# Reading an antibody interface with RelE

RelE is a bacterial toxin, here from the Terrabacteria group, and the sequence shown may be one domain of it. The binder, an antibody Fv, faces a mostly helical site with both charged and nonpolar side chains.

Target sequence: MSQYKIEFLKTAEKEFYQLPKEIQKRIANKLESLTINPYPSDVKALKNGEGRLRVRVGDYRMIYRVENDRLVILIIKVGHRKNIYRD

Starting design: VH: QVQLQQSGPRLVRPSQTLSLTCAISGDSITNSSARWSWIRQSPSRGLEWLGRTVFKQRRANKYAVSVESRITVNPDTSRNQFTLQLNSVTPEDTALYYCARVAETEEMWRVADYWGQGTLVTVSS VL: QSALTQPASVSGSPGQSITISCTGTSSGKLNIDVVHWYQQHPDKAPKVLLYEVDKRISGVSSRFSGSKSGNTASLTISGLQAEDQADYHCQSVEGPSILVFGGGTKLTVL

Folding the sequences together gives this model.
Amino acid sequence: MSQYKIEFLKTAEKEFYQLPKEIQKRIANKLESLTINPYPSDVKALKNGEGRLRVRVGDYRMIYRVENDRLVILIIKVGHRKNIYRD
Amino acid sequence: QVQLQQSGPRLVRPSQTLSLTCAISGDSITNSSARWSWIRQSPSRGLEWLGRTVFKQRRANKYAVSVESRITVNPDTSRNQFTLQLNSVTPEDTALYYCARVAETEEMWRVADYWGQGTLVTVSS
Amino acid sequence: QSALTQPASVSGSPGQSITISCTGTSSGKLNIDVVHWYQQHPDKAPKVLLYEVDKRISGVSSRFSGSKSGNTASLTISGLQAEDQADYHCQSVEGPSILVFGGGTKLTVL
């Protein structure tokens, strides 16, 4: 019953692989849940984010967009909460 | 000790549904650190992960793309078991079918650490 | 189109060391640095030997070791014994949820 595929922007993919290995595993688990339900209860829509959503994984955050016409969850940014909130 | 015991028919005709059951002892199907999976093996494709079951509402079943239109894996919490149903089988579905526990802990992540004994299923007329 | 490539067969003599490789393809997204190894004797289910590249399951001989360099993981069996004759499978993950296996390697002990 999986409906969504995961795609990464190239920059988000580089960010992901630079994370600690244990964080990569926890993020992969979260991604699995998103492919089933892209709108978990802890999701936050970003103000003026053009449909961008944010979820938490410990001290880390993922920013993504759901592209329903392609059934894709596009990962836009991944990083530590301190780095991702910089203006 | 975790043990997985398989049961089900060994001969299935083309176009019918292949149904197998995997009974779990030494663990619970509701174990949140485990994913209850089906894997098959054939000379042409080797080991092939088919899918896993979801026991909680927030986790859906996940299936391999190659079979996702024909497969269902269901938990049975009352009997501590899970099943495989593969519809519309063809001779290409002839394989040795295994159920397996796939561990999902930070220490042992996505490891198939316990396997059933295997059931050779032949699809022919 | 397996995401993981293994040699079809390898052979060695008792007492020698052999290495079985497992290489990710460019289309196989080994996005997680996770490789596991299984041993399968004839008519038996696979059993895990190593997980996460180089960690041995309890009770597995130190003759079995693993390594990874770039996109290739290796299983090395030292002090080869007759009972090591078996099929060996590597496994990783594709995307967040799909398990993928290599094609398997038949080890013959001569």

All structures and outcomes here are computed, not measured. Numbering runs sequentially along each chain. Binder residues are marked heavy or light, and unmarked residues belong to RelE. Each trial alters the baseline, the best design so far.

## Trial 1: heavy N61Y, light E52P

Q: Heavy N61 has no steady contact, while light E52 forms a salt bridge with K25 near the like-charged E22. What happens with tyrosine and proline, respectively?

A: Predicted binding is much weaker, so the baseline stays. No reliable pose emerges. Proline cannot keep the salt bridge and may distort the loop, though tyrosine could share the blame.

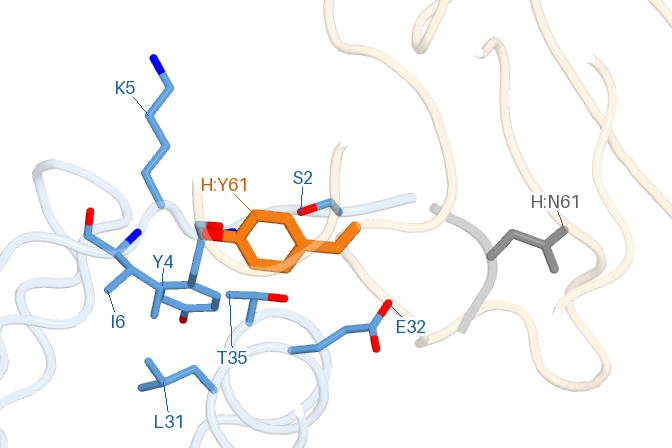
Heavy N61Y near K5, I6 and T35, with the old side chain gray, the new one orange and target residues blue. Only one of the repeated predictions is pictured each time, with dashes for its possible hydrogen bonds; the description keeps to bonds found in a majority of the models.

## Trial 2: heavy E106M, light S97R

Q: Heavy E106 makes a backbone hydrogen bond to K25, and light S97 rests against E32. How do methionine and arginine fare?

A: The pair underperforms in silico and is dropped. Its placement is uncertain, but arginine may be too bulky here despite complementing E32's charge.

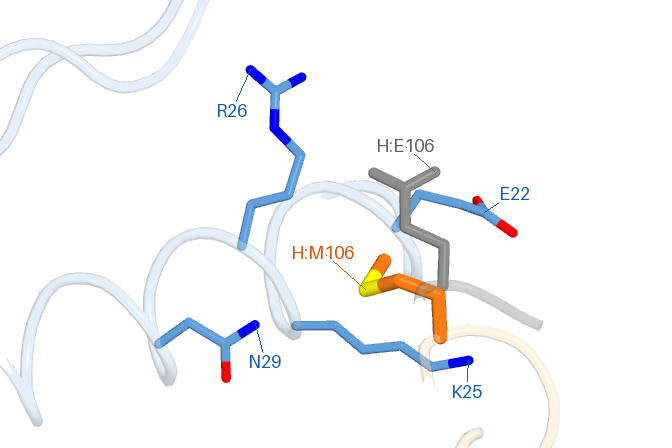
Heavy E106M beside E22, K25, R26 and N29.

## Trial 3: heavy R110E, light P96A

Q: Heavy R110 hydrogen-bonds to N29 and forms a salt bridge with E32. Light P96 lies against I6, L31 and E32. What if we reverse the charge and trim the ring?

A: This is predicted to impair binding severely, and neither swap stays. With no trustworthy pose, we can only infer repulsion from E32 and lost nonpolar contact.

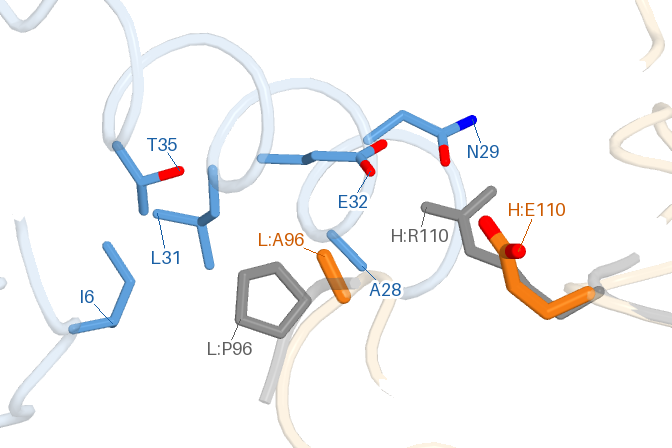
Heavy R110E and light P96A with I6, N29, L31 and E32.

## Trial 4: light L30G, light N31L

Q: Light L30 grazes Y17, which light N31 engages through packing and hydrogen bonds. What do glycine and leucine change?

A: Predicted binding is about the same, and the baseline stands. Light G30 brushes E13, light L31 keeps only the backbone bond to Y17, and light I32 gains contact with A28, perhaps offsetting the losses.

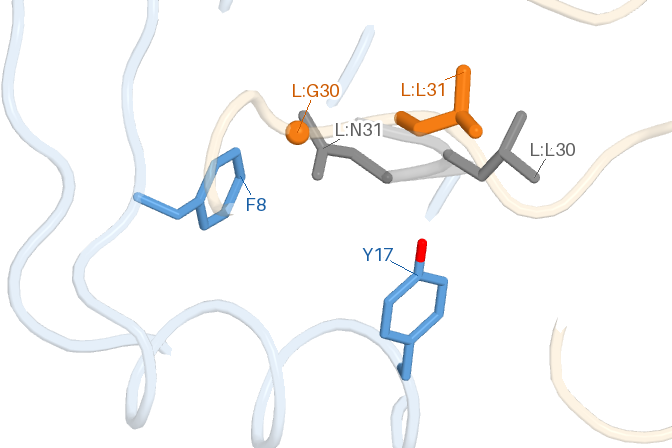
Light L30G and N31L near F8 and Y17.

## Trial 5: heavy E106T, light V34D

Q: Heavy E106 has its backbone bond to K25, which light V34 only skims. Suppose they become threonine and aspartate?

A: Predicted binding is weaker, so both are discarded. No dependable structure explains why. Both trials replacing heavy E106 lose ground, but neither isolates that position.

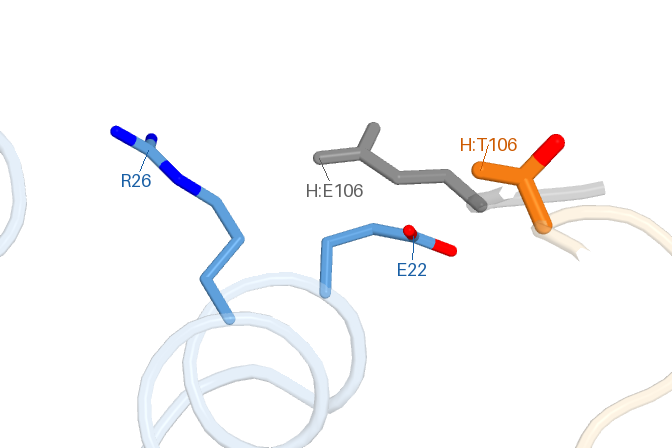
Heavy E106T beside E22 and R26.

## Trial 6: heavy K56L, heavy E104N

Q: Heavy K56 has no lasting contact, and heavy E104 sits near the similarly negative E32. What follows from leucine and asparagine?

A: Predicted binding is much stronger, and this becomes the baseline. Heavy L56 settles against E32 and I36, while heavy N104 hydrogen-bonds to N29. Heavy R58 also reaches M1 and I36. Added packing and relief of charge repulsion probably contribute, in unknown shares.

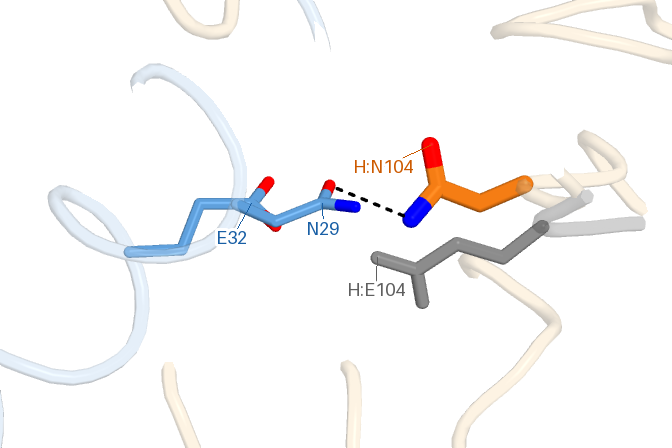
Heavy E104N with N29 and E32.

## Trial 7: heavy R110W, light G28R

Q: Heavy R110 bonds with N29 and E32, whereas light G28 has no regular partner. How do tryptophan and arginine compare?

A: They underperform in silico and are set aside. Heavy W110 merely grazes E32 and light R28 finds no partner, although light P96 gains contact with F8. Losing heavy R110's polar bonds is the likely cost, consistent with trial 3.

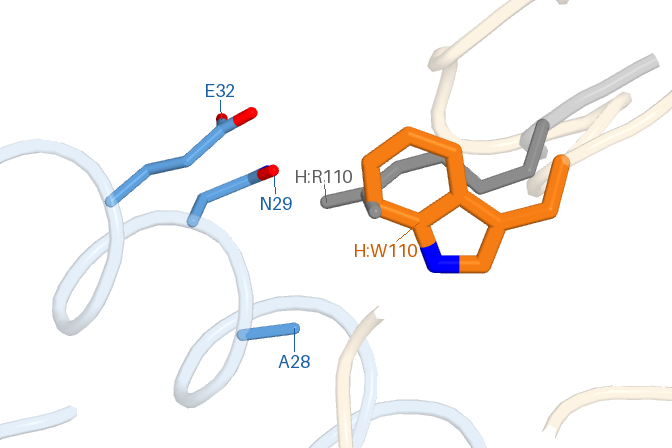
Heavy R110W near A28, N29 and E32.

## Trial 8: heavy L56H, light G28E

Q: Heavy L56 leans on E32 and I36, and light G28 remains unengaged. What about histidine and glutamate?

A: The swaps are predicted to impair binding greatly, leaving the baseline unchanged. The pose is unresolved. Polar histidine may suit I36 poorly, or the light loop may need glycine's flexibility.

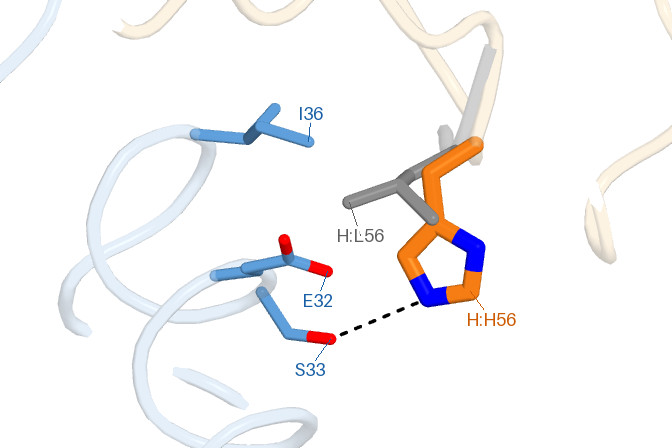
Heavy L56H beside E32, S33 and I36.

## Trial 9: heavy R59W, light N31L

Q: Heavy R59 lightly touches Q3 and I36, and light N31 now only skims K21 and Q24. What comes of tryptophan and leucine?

A: The variant outperforms in silico, and both swaps carry forward. Heavy W59 grazes Q3 and light L31 grazes Y17. Light D33 gains a backbone hydrogen bond to Q24, while heavy L56 leaves I36. These contacts do not readily explain the gain.

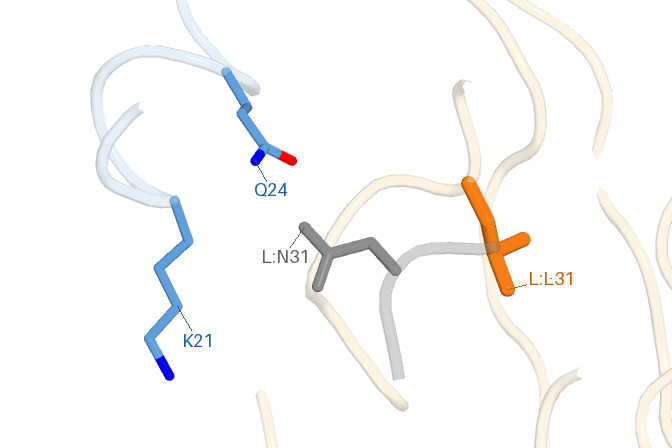
Light N31L with K21 and Q24.

## Trial 10: light L31N, light V34L

Q: Light L31 just brushes Y17, and light V34 has no steady contact. What if asparagine returns and valine lengthens to leucine?

A: This is predicted to improve binding, giving a new baseline. Light N31 hydrogen-bonds to Q24 and the L19 backbone, and light L34 nestles against K21, Q24 and K25. Light K29 meets E13 and Y17, while light L30 and I32 lose aromatic neighbors. Leucine's extra reach toward the lysines' nonpolar stems may help reseat the loop.

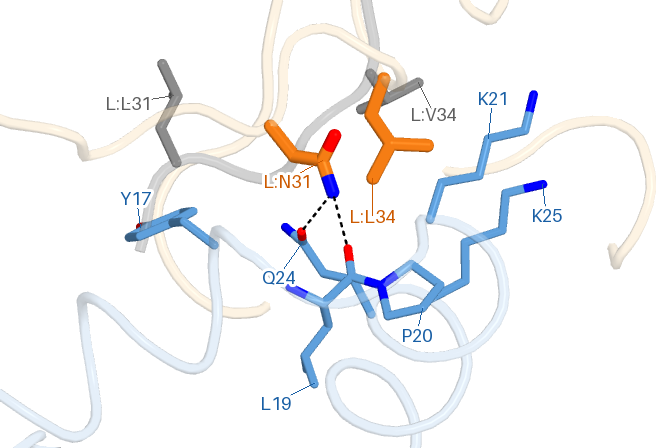
Light L31N and V34L among L19, K21, Q24 and K25.

## Trial 11: heavy A60R, light L34R

Q: Heavy A60 skims Q3 and I36, while light L34 lies against K21, Q24 and K25. What does arginine do at both positions?

A: Predicted binding is far weaker, and the baseline holds. No reliable pose is available, but repulsion from K21 and K25 is plausible, as is crowding at heavy 60.

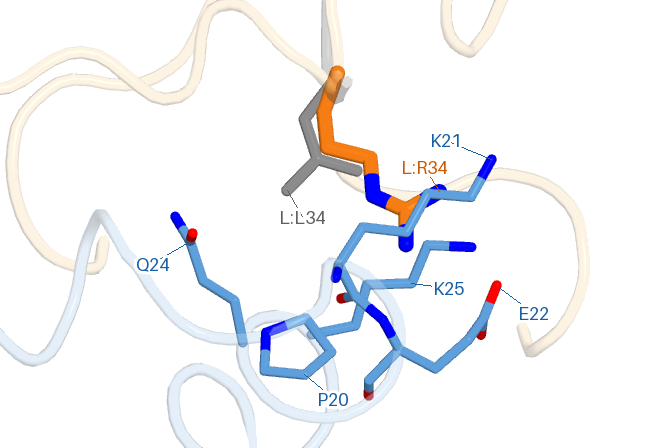
Light L34R near K21, Q24 and K25.

## Trial 12: heavy N61Q, light P96L

Q: Heavy N61 now makes a backbone hydrogen bond to Q3, and light P96 contacts A28 and L31. How do glutamine and leucine fare?

A: They underperform badly in silico and are dropped. Heavy Q61 keeps its bond, and light L96 adds F8 and F16. However, light N31 loses its L19 bond and Q24 packing, and light L34 leaves K21. Replacing the compact proline may displace the neighboring loop.

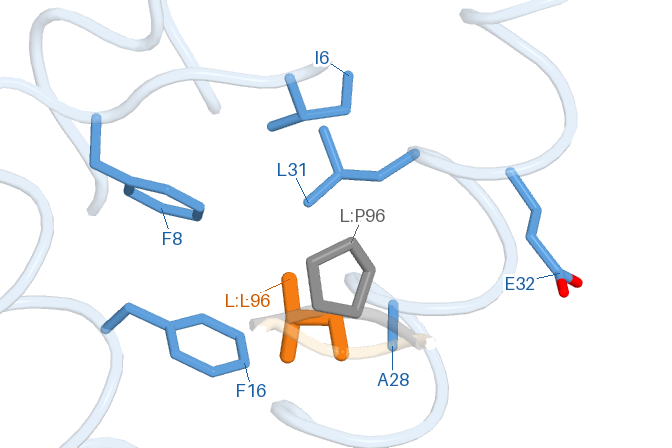
Light P96L with F8, F16, A28 and L31.

## Trial 13: heavy R58H, light G95W

Q: Heavy R58 hydrogen-bonds to the backbones of M1, S2 and I36. Light G95 makes a backbone bond to Y17. Suppose they become histidine and tryptophan?

A: Predicted binding is much weaker, so neither stays. Heavy H58 retains only packing against M1. Light W95 contacts F16, Y17, Q24 and A28, but light N31 loses its L19 bond and heavy E68 its salt bridge with K5. The added bulk apparently cannot repay the lost polar bonds.

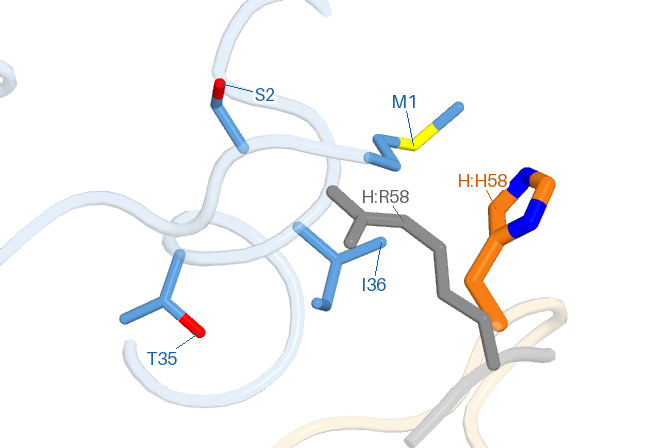
Heavy R58H beside M1, S2, T35 and I36.

## Trial 14: heavy A60V, light N31S

Q: Heavy A60 grazes Q3 and I36, and light N31 bonds to L19 and Q24. What changes with valine and serine?

A: The pair is predicted to impair binding and is not kept. Heavy V60 presses against I36, but light S31 only brushes Y17 and Q24, and light K29 and L34 lose packing. Serine is probably too short to span asparagine's partners.

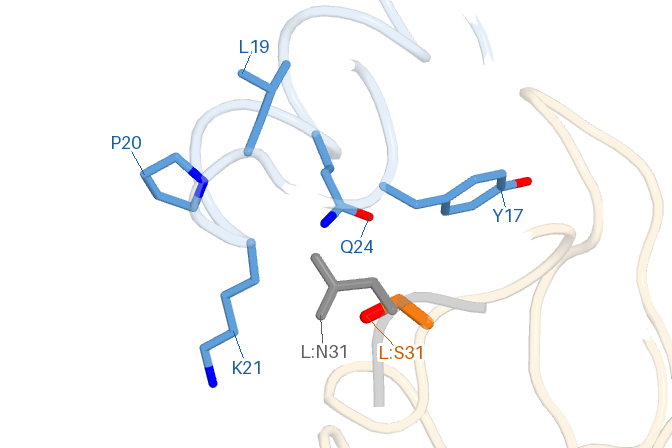
Light N31S near Y17, L19 and Q24.

## Trial 15: heavy N61T, light K29W

Q: Heavy N61 has its backbone bond to Q3, and light K29 lies along E13 and Y17. What do threonine and tryptophan bring?

A: The variant underperforms in silico, and the baseline remains. Heavy T61 keeps the bond, while light W29 contacts only Y17. Light N31 loses L19 and light L34 loses Q24, suggesting a disturbed loop.

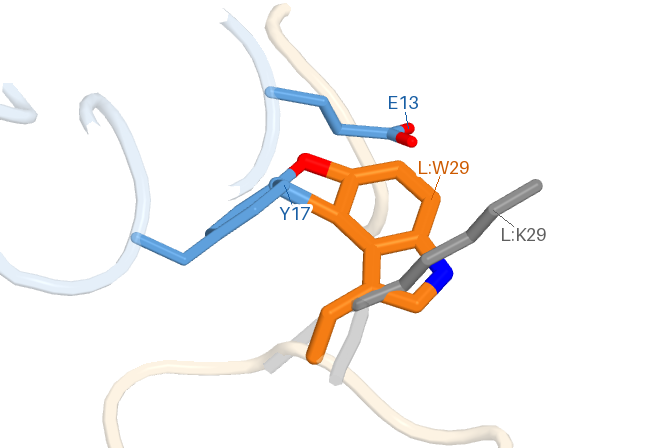
Light K29W with E13 and Y17.

## What RelE wants from a binder

The best design comes from trial 10 and carries heavy K56L, R59W and E104N with light V34L. Its predicted binding is much stronger than the starting design's, and its interface is modelled with confidence.

Final design: VH: QVQLQQSGPRLVRPSQTLSLTCAISGDSITNSSARWSWIRQSPSRGLEWLGRTVFLQRWANKYAVSVESRITVNPDTSRNQFTLQLNSVTPEDTALYYCARVANTEEMWRVADYWGQGTLVTVSS VL: QSALTQPASVSGSPGQSITISCTGTSSGKLNIDLVHWYQQHPDKAPKVLLYEVDKRISGVSSRFSGSKSGNTASLTISGLQAEDQADYHCQSVEGPSILVFGGGTKLTVL

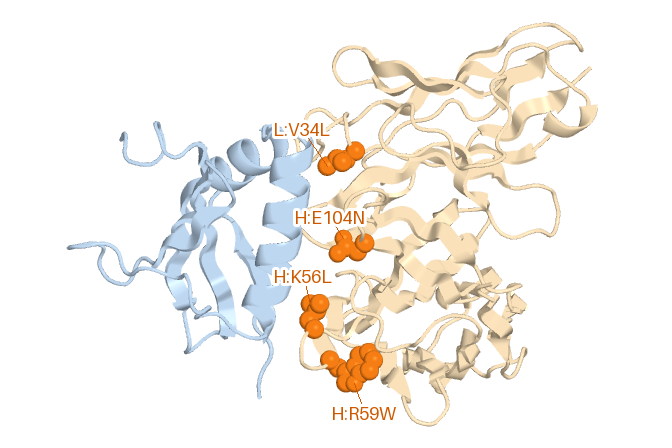
The final complex, with RelE pale blue, the binder pale orange and side chains that differ from the start as orange spheres.

Because the swaps come in pairs, individual preferences are inferences. Around E32 and N29, the predictions favor positive and neutral polar partners: heavy R35, R52 and R110 form salt bridges with E32, and heavy N104 offers N29 an uncharged amide. Nearby, they favor nonpolar leucine at heavy 56 and a long arginine at heavy 58 to reach the target's backbone.

Around K21, Q24 and K25, they favor leucine at light 34, accompanied by asparagine at light 31, with acidic light E52 pairing with the lysines. Heavy W109 supplies aromatic packing against K25 and A28.

The predictions argue against acids facing E32, charge at light 34, and bulky replacements for light G95 or P96. Extra local contact appears to be a poor trade when it costs the surrounding loops their hydrogen bonds.